# Side-chain substitutions in a nanobody directed at a cyclophilin-like domain

The starting design was a 126-residue nanobody (VHH), modelled against the strands and adjoining loops of a cyclophilin-like domain-containing protein from Bacillota.

Target sequence: MKYYINDTLVPVIWEDNASTRSLMEDVSEGDMVISMSRYGGNEQVGSLRKQYRSNDKQMTTHNGDIVLYNSNNLVVFYGSNSWAYTKLGKIDLPEQEVTDLLSNEDVIITIKK

Starting nanobody: QVQLQESGGGLVQAGGSLRLSCAASGSILSTKDNGWYRQAPGKEREFVAGIVRIGITVYADSVKGRFTISRDNAKNTVYLQMNSLKPEDTAVYYCAVAEDADSLSSLEPPDAYDYWGQGTQVTVSS

In silico complex, binder last:
Amino acid sequence: MKYYINDTLVPVIWEDNASTRSLMEDVSEGDMVISMSRYGGNEQVGSLRKQYRSNDKQMTTHNGDIVLYNSNNLVVFYGSNSWAYTKLGKIDLPEQEVTDLLSNEDVIITIKK
Amino acid sequence: QVQLQESGGGLVQAGGSLRLSCAASGSILSTKDNGWYRQAPGKEREFVAGIVRIGITVYADSVKGRFTISRDNAKNTVYLQMNSLKPEDTAVYYCAVAEDADSLSSLEPPDAYDYWGQGTQVTVSS
């Protein structure tokens, strides 16, 4: 799957789990476009159009972590938080570059096959 | 100095519906994060639903698909629409406001909230 922040393709190391497999099925039928909003200074959050299968595990997030929260929210971090999330993947970029992409404005995430 | 007032509680039969309202002085509900909690006798207060300042909604697993949180910024009021009510939903329901939540998940613990209403009783009979 290809992951865009606005018009920028970014490398993502995807988890292989029930959630990411379900996401890949939906993306195979059409691009997924999520309007994100910054929240609390450490994350961008956007609602998904359906609930996805989740398996939440306690974790501490770092820049670039992509998670599913509450089964229907996509969250991408440019900071740290500790909670039970379903990890979807991680942006494979230096932490400062992740911060630069995510901290300055609300972004649009596009996921393509 | 924020005052929150819940209304709309009462007695309802299982399968029925109620709509709770939380009104506040000023515009705090339109610019801050809002939550609903409930507390049954002998139990700890538990998160029910939240609507954050950017409009994202969050629900406890026990109410997903049955309850809907919404906000009317013009009326400075938050609503909790409760459908398909069960006896297990019987509790005092509290409206709450957080001024400075730093993550979406931090709204689930009650200690994130700075202001609380007095509560409204919901009783669901079988």
């Amino acid at each position: 799957m290809k992951y865009y922040i606005n018009d920028t393709l970014v490398p993502v190391i995807w988890e292989d789990n029930a959630s990411t497999r379900s996401l890949m099925e939906d993306v195979s039928e059409g691009d997924m476009v999520i309007s994100m909003s910054r929240y609390g200074g450490n994350e961008q959050v956007g609602s998904l159009r359906k609930q996805y299968r989740s398996n939440d595990k306690q974790m501490t997030t770092h820049n670039g972590d992509i998670v599913l929260y509450n089964s229907n929210n996509l969250v991408v971090f440019y900071g740290s938080n500790s909670w039970a999330y379903t990890k979807l993947g991680k942006i494979d970029l230096p932490e400062q570059e992740v911060t630069d992409l995510l901290s300055n404005e609300d972004v649009i995430i596009t996921i393509k096959k | 100095q924020v005052q929150l007032q819940e209304s709309g509680g009462g007695l309802v039969q299982a399968g029925g519906s109620l709509r709770l309202s939380c009104a506040a002085s000023g515009s705090i509900l339109s610019t801050k994060d809002n939550g609903w909690y409930r507390q049954a006798p002998g139990k700890e207060r538990e998160f029910v639903a939240g609507i954050v300042r950017i409009g994202i909604t969050v629900y406890a697993d026990s109410v997903k698909g049955r309850f809907t949180i919404s906000r009317d910024n013009a009326k400075n009021t938050v609503y909790l629409q409760m459908n398909s009510l069960k006896p297990e939903d019987t509790a005092v329901y509290y409206c709450a406001v957080a001024e400075d939540a730093d993550s979406l998940s931090s709204l689930e613990p009650p200690d994130a909230y700075d202001y609380w209403g007095q509560g409204t009783q919901v009783t669901v009979s079988s």

Residues are numbered sequentially along each chain, not by an antibody scheme. All structures and outcomes were computed predictions, and none was tested experimentally.

The target's Tyr39 was met by the binder's Asp33 in CDR1, which hydrogen-bonded to it, and by Val52, Arg53 and Ile54 in CDR2. Further along the binder, Ile56 lay against target Val45 and Gly46, and Val58 against target Tyr69 and Asn70. The binder's Tyr59 backbone and framework Lys64 also hydrogen-bonded to that asparagine. CDR3 reached target Tyr39, Glu43, Tyr69, Asn81, Trp83 and Tyr85. Each candidate was made from, and compared with, the best design so far, termed the baseline.

## D33M, D102Q and S103Y

For the candidate combining D33M, D102Q and S103Y, the predicted interface was far worse. Binder Asp33 and Ser103 had hydrogen-bonded to target Tyr39 and Asn81, respectively, whereas Asp102 was peripheral. Methionine could not offer aspartate's polar contact, and tyrosine needed more room than serine, but the candidate could not be placed reliably and no single cause was identified.

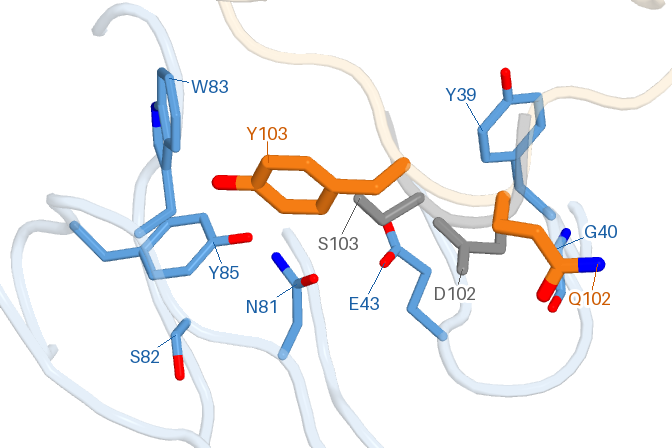
S103Y and D102Q laid onto the earlier pose near target Tyr39, Glu43 and Asn81, with old side chains gray, new ones orange and target residues blue. The close-ups each come from a single predicted structure, whose polar contacts are dashed; only those that persist from model to model count as bonds in the text.

## I54V

The I54V candidate roughly kept its predicted affinity and was not adopted. The binder's isoleucine had rested on target Ser37 and Tyr39, while valine, one carbon smaller, reached only Ser37. This position's contact with Tyr39 therefore appeared dispensable.

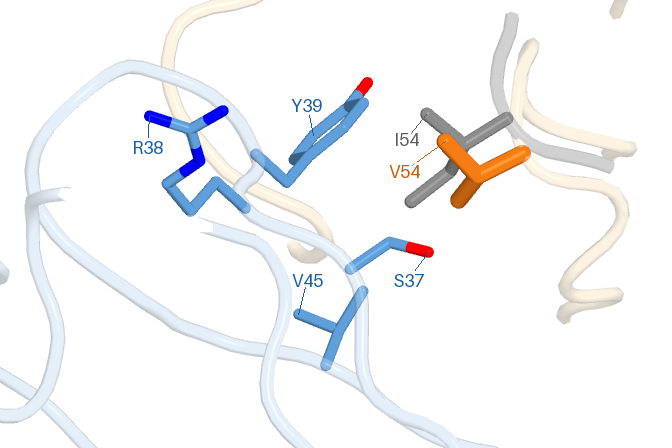
I54V beside target Ser37, Arg38, Tyr39 and Val45.

## I56L

Built from the same baseline, the I56L candidate was modelled as neither stronger nor weaker. Leucine preserved the packing against target Val45 and Gly46 and extended it to Ser47, while binder Leu104 gained contact with target Asn73. The wider contact brought no evident benefit, and isoleucine stayed.

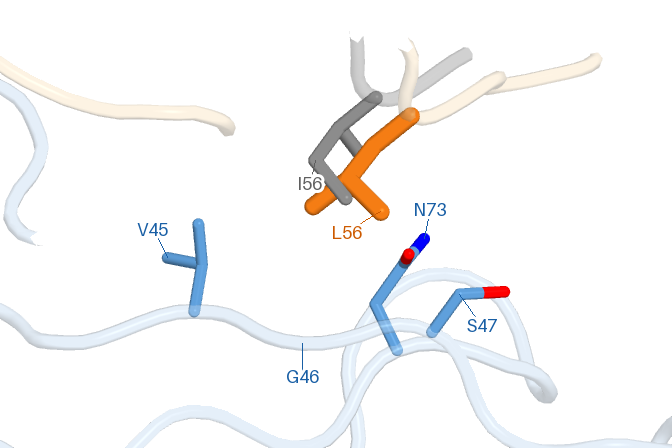
I56L with target Val45, Gly46, Ser47 and Asn73.

## V58T

V58T was predicted to leave the nanobody less able to bind. Binder Val58 had sat against target Tyr69 and Asn70, and no dependable pose emerged for its replacement. Threonine resembles valine in shape but exchanges a methyl for a hydroxyl, which suggested that this site preferred a nonpolar surface.

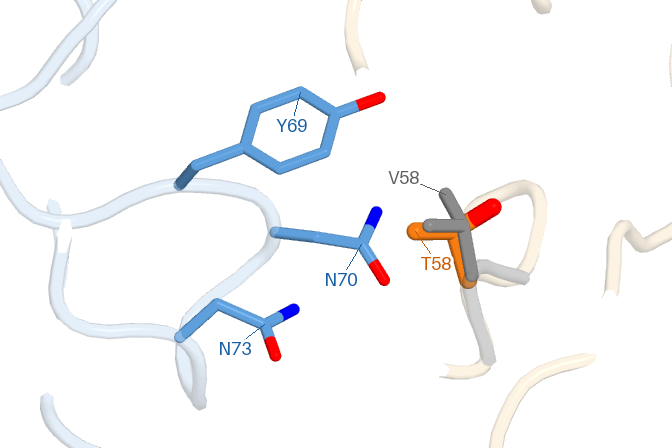
V58T near target Tyr69, Asn70 and Asn73.

## D33N, S105L and L107I

Carrying D33N, S105L and L107I, the binder formed a weaker predicted interaction than the baseline. Its Asn33 still hydrogen-bonded to target Tyr39 but no longer packed against it. Binder Leu105 touched target Asn81 and Trp83 but lacked serine's hydrogen bonds to Asn81 and Tyr85, and position 107 remained marginal.

New backbone hydrogen bonds joined binder Thr57 and Ala101 to target Asn73 and Tyr39, while those linking binder Lys64 and Leu104 to target Asn70 and Glu43 disappeared. The exchange may have been unfavorable overall, although no substitution was isolated.

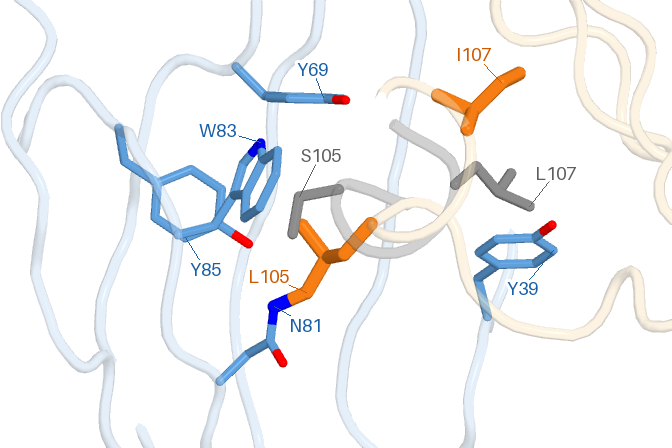
S105L and L107I among target Tyr39, Tyr69, Asn81, Trp83 and Tyr85.

## A101L

When A101L was made, predicted binding went up sharply, and the candidate became the baseline. Ala101, in the binder's CDR3, had only grazed target Tyr39 and Gly40. Leucine packed against Tyr39, and binder Leu104 also gained contact with target Asn73. The longer aliphatic side chain probably buried aromatic surface that alanine could not reach. The Asn73 contact was a less likely explanation, having appeared without benefit in I56L.

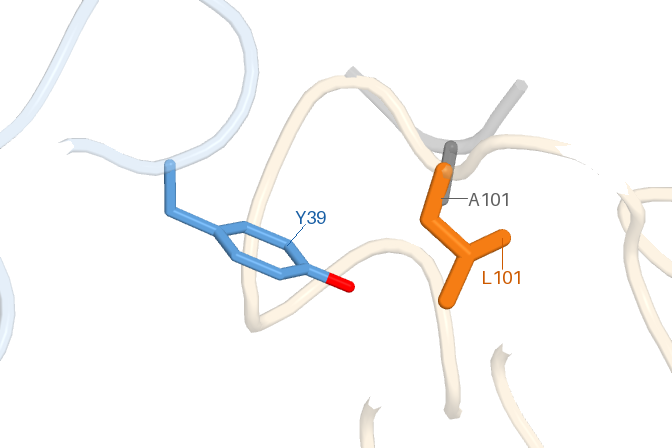
A101L beside target Tyr39.

## V52I

For the V52I candidate, made with Leu101 in place, the interface was predicted to bind much as before. Both valine and isoleucine lay against target Tyr39, so the extra carbon seemed to be accommodated without adding a useful interaction. The baseline was unchanged.

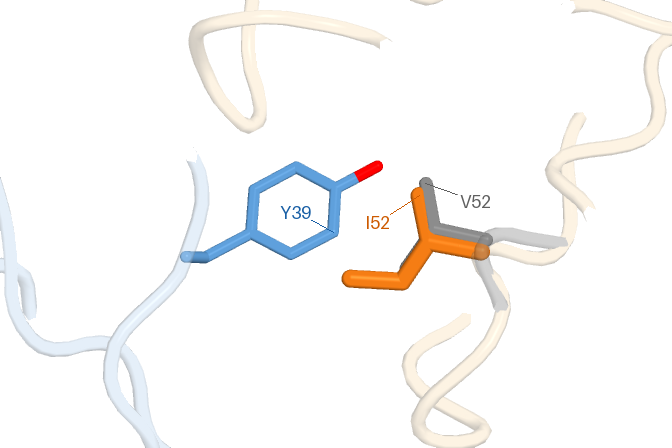
V52I beside target Tyr39.

## D102K

The D102K candidate kept about the same computed affinity and was set aside. The binder's aspartate had skimmed target Tyr39 and Gly40, and lysine made similarly faint contact with these and Glu43. Tolerance of a charge reversal was consistent with a position at the rim of the interface.

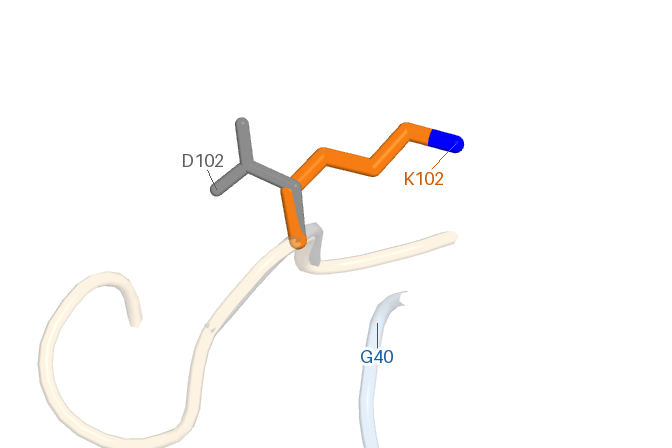
D102K near target Gly40.

## I54E, I56R and Y59A

The candidate built with I54E, I56R and Y59A was predicted to be a far weaker binder than the baseline. Local contacts nevertheless survived: binder Glu54 lay on target Tyr39, binder Arg56 touched target Val45 and hydrogen-bonded to Ser47, and binder Ala59 kept the backbone bond to target Asn70. The binder's Lys64 and Ser103 even gained hydrogen bonds, to target Asn70 and Asn81.

However, binder Arg53 lost the packing and hydrogen bond it had made with Tyr39 in the baseline. That loss, or the cost of partly burying charges where isoleucines had been, may have contributed, as may removal of the ring at position 59.

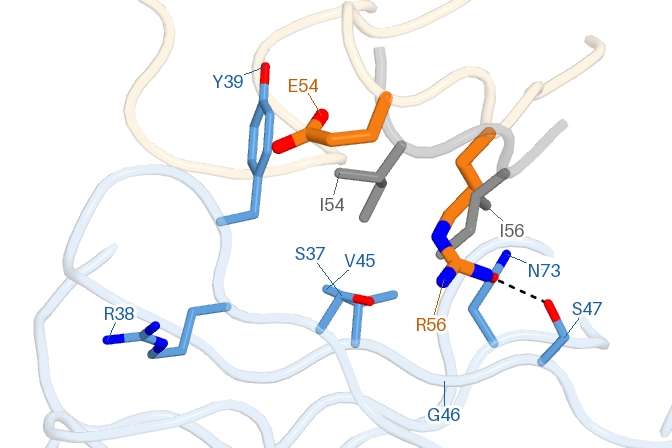
I56R and I54E with target Ser37, Tyr39, Val45 and Ser47.

## I54V in the Leu101 background

On this baseline, I54V was expected to leave the nanobody about as able to bind, and it was not retained. Isoleucine had contacted target Tyr39, whereas valine met both Ser37 and Tyr39, and binder Ile56 gained target Gly46. The two branched side chains thus seemed interchangeable in either background.

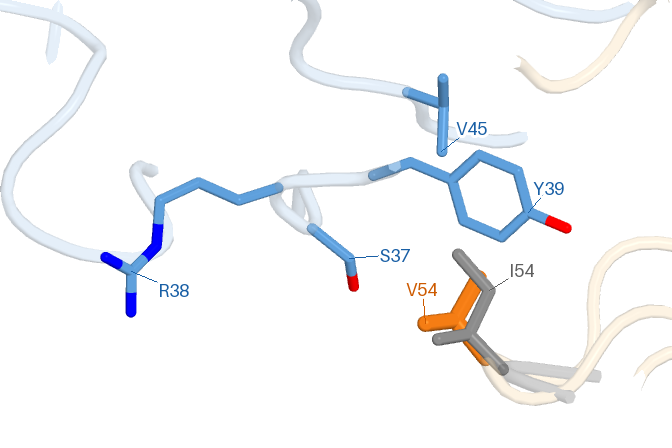
I54V with target Ser37, Arg38, Tyr39 and Val45.

## P109T

Carrying P109T, the binder formed a modelled interaction that roughly matched the baseline, which stayed in place. Binder Pro109 had rested against target Trp83, while threonine scarcely reached it. Proline's ring and its contact were apparently not essential.

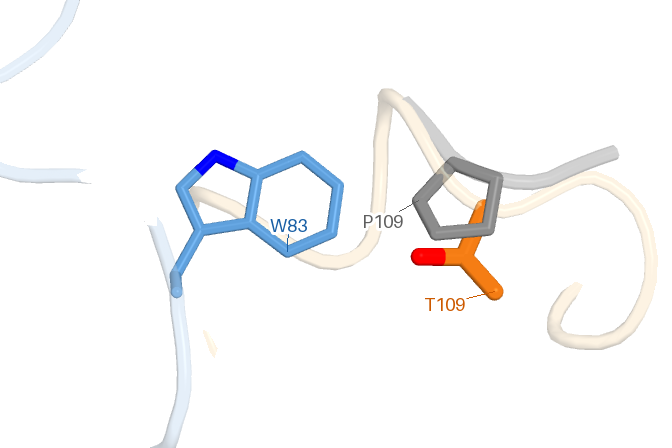
P109T beside target Trp83.

## S105Y

When S105Y was introduced, predicted binding went down. Binder Ser105 had packed against target Tyr69 and Trp83 and hydrogen-bonded to Asn81 and Tyr85. Tyrosine touched all of these as well as Glu43, with hydrogen bonds to Glu43 and Tyr85, and binder Thr57 formed new bonds to target Asn72.

Meanwhile, target Tyr39 lost its hydrogen bonds from binder Asp33 and Arg53 and its packing with Val52. The bulky ring may have shifted the nanobody, gaining local contacts at the expense of more valuable ones.

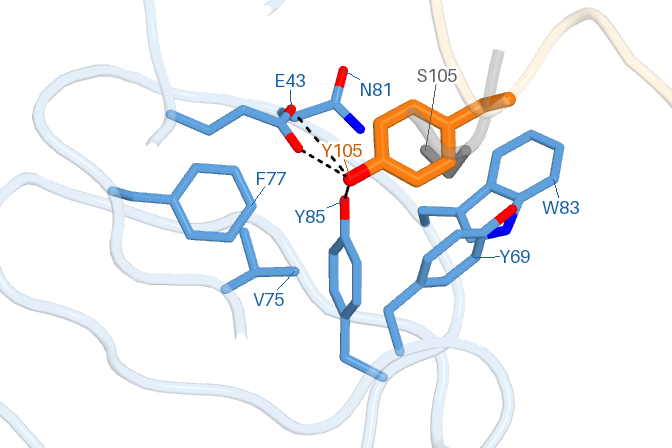
S105Y among target Glu43, Tyr69, Asn81, Trp83 and Tyr85.

## V52I, D102K and P109L

For the candidate with V52I, D102K and P109L, the interface was predicted to bind better, and all three were carried forward. Binder Ile52 still lay on target Tyr39, Lys102 remained peripheral, and Leu109 took proline's place against target Trp83. Binder Ile56 gained target Gly46, while Ile54 lost contact with target Tyr39 and Ser105 lost its hydrogen bond to target Tyr85.

These contacts did not readily explain the gain. V52I and D102K had each been neutral alone, and leucine might suit the indole surface better, but P109L was not isolated and a combined effect remained possible.

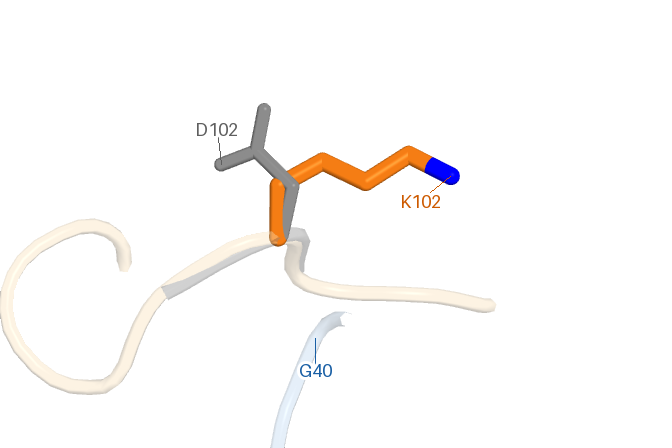
D102K shown with target Gly40.

## V58Q, L101Y and K102D

The candidate bearing V58Q, L101Y and K102D lost a great deal of predicted affinity. Its placement was too uncertain to assign contacts. In the baseline, binder Val58 had met target Tyr69 and Asn70, and binder Leu101 had met target Tyr39. Replacing these aliphatic groups with larger, more polar ones seemed a likelier cause than restoring the peripheral aspartate, though the effects were not separated.

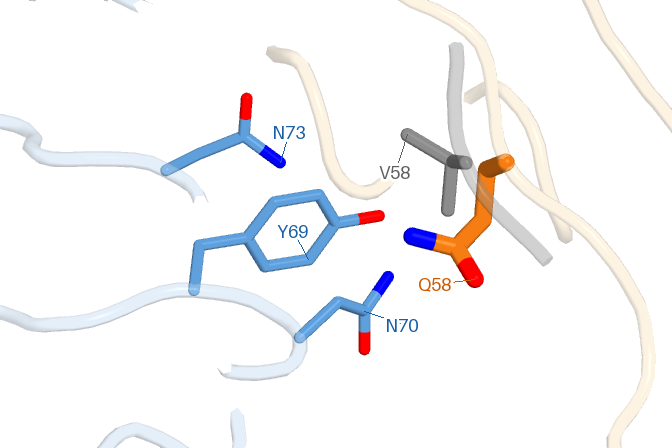
V58Q near target Tyr69, Asn70 and Asn73.

## S105D

Built from the baseline, the S105D candidate was the weaker binder in the predictions. Aspartate preserved serine's packing with target Tyr69 and Trp83 and its hydrogen bond to Asn81, and added a bond to Tyr85. It also placed a negative charge close to target Glu43. Repulsion, together with the cost of stripping water from a carboxylate, plausibly outweighed the added bond.

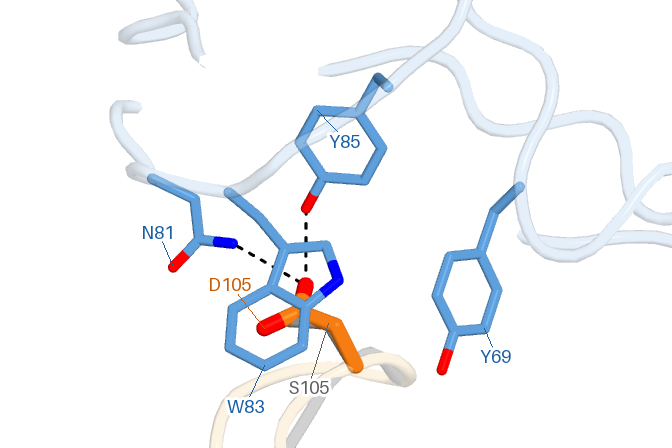
S105D among target Tyr69, Asn81, Trp83 and Tyr85.

## I52F, L101V and S103Y

Together, I52F, L101V and S103Y were expected to leave the nanobody less able to bind. Binder positions 52 and 101 had both packed against target Tyr39, but Phe52 made no persistent contact and Val101 only brushed the surface. Binder Tyr103 exchanged serine's hydrogen bonds with target Glu43 and Asn81 for bonds to Asn42 and the Ser80 backbone, and packed against a patch including Phe77.

Binder Ile54 and Leu104 gained contact with Tyr39, while Leu104 and Ser105 lost target Asn73 and Tyr69, respectively. The new contacts apparently failed to compensate for those lost, although no individual substitution could be blamed.

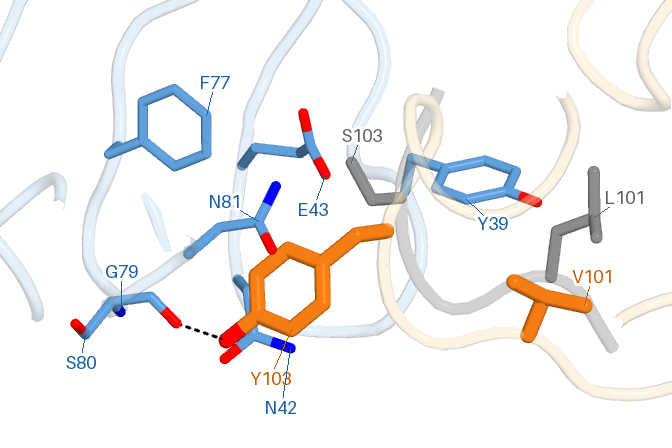
S103Y and L101V with target Tyr39, Asn42, Glu43, Phe77, Ser80 and Asn81.

## The resulting design: V52I, A101L, D102K and P109L

The best design combined A101L with V52I, D102K and P109L. It was predicted to bind far better than the starting nanobody, and its interface was modelled with confidence.

Final sequence: QVQLQESGGGLVQAGGSLRLSCAASGSILSTKDNGWYRQAPGKEREFVAGIIRIGITVYADSVKGRFTISRDNAKNTVYLQMNSLKPEDTAVYYCAVAEDLKSLSSLELPDAYDYWGQGTQVTVSS

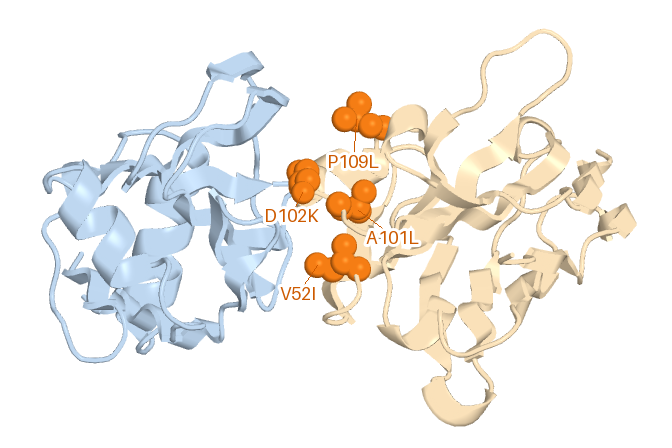
The whole final complex, with the target pale blue, the binder pale orange and the side chains that differ from the start as orange spheres.

The predictions favored a binder that surrounded target Tyr39 with aliphatic side chains, alongside packing from its Arg53 and a hydrogen bond from its Asp33. Leucine at binder position 101 had the clearest support, and valine or isoleucine suited position 52. Along CDR2, the predictions accepted isoleucine or valine at 54 and isoleucine or leucine at 56, and preferred nonpolar valine at 58, against target Tyr69 and Asn70.

In CDR3, the favored arrangement kept small, uncharged serines near target Asn81, with direct evidence at position 105 and only combined substitutions at 103. Binder Leu104 and Glu108, never varied, both engaged target Tyr69, while Leu109 lay on target Trp83 and position 102 tolerated either charge. The predictions argued against polarity at 58 and bulk or negative charge at 105, and less certainly against charges at 54 and 56 or aromatic rings at 52, 101 and 103. Extra contacts elsewhere were not favored when they came at the cost of the packing around target Tyr39.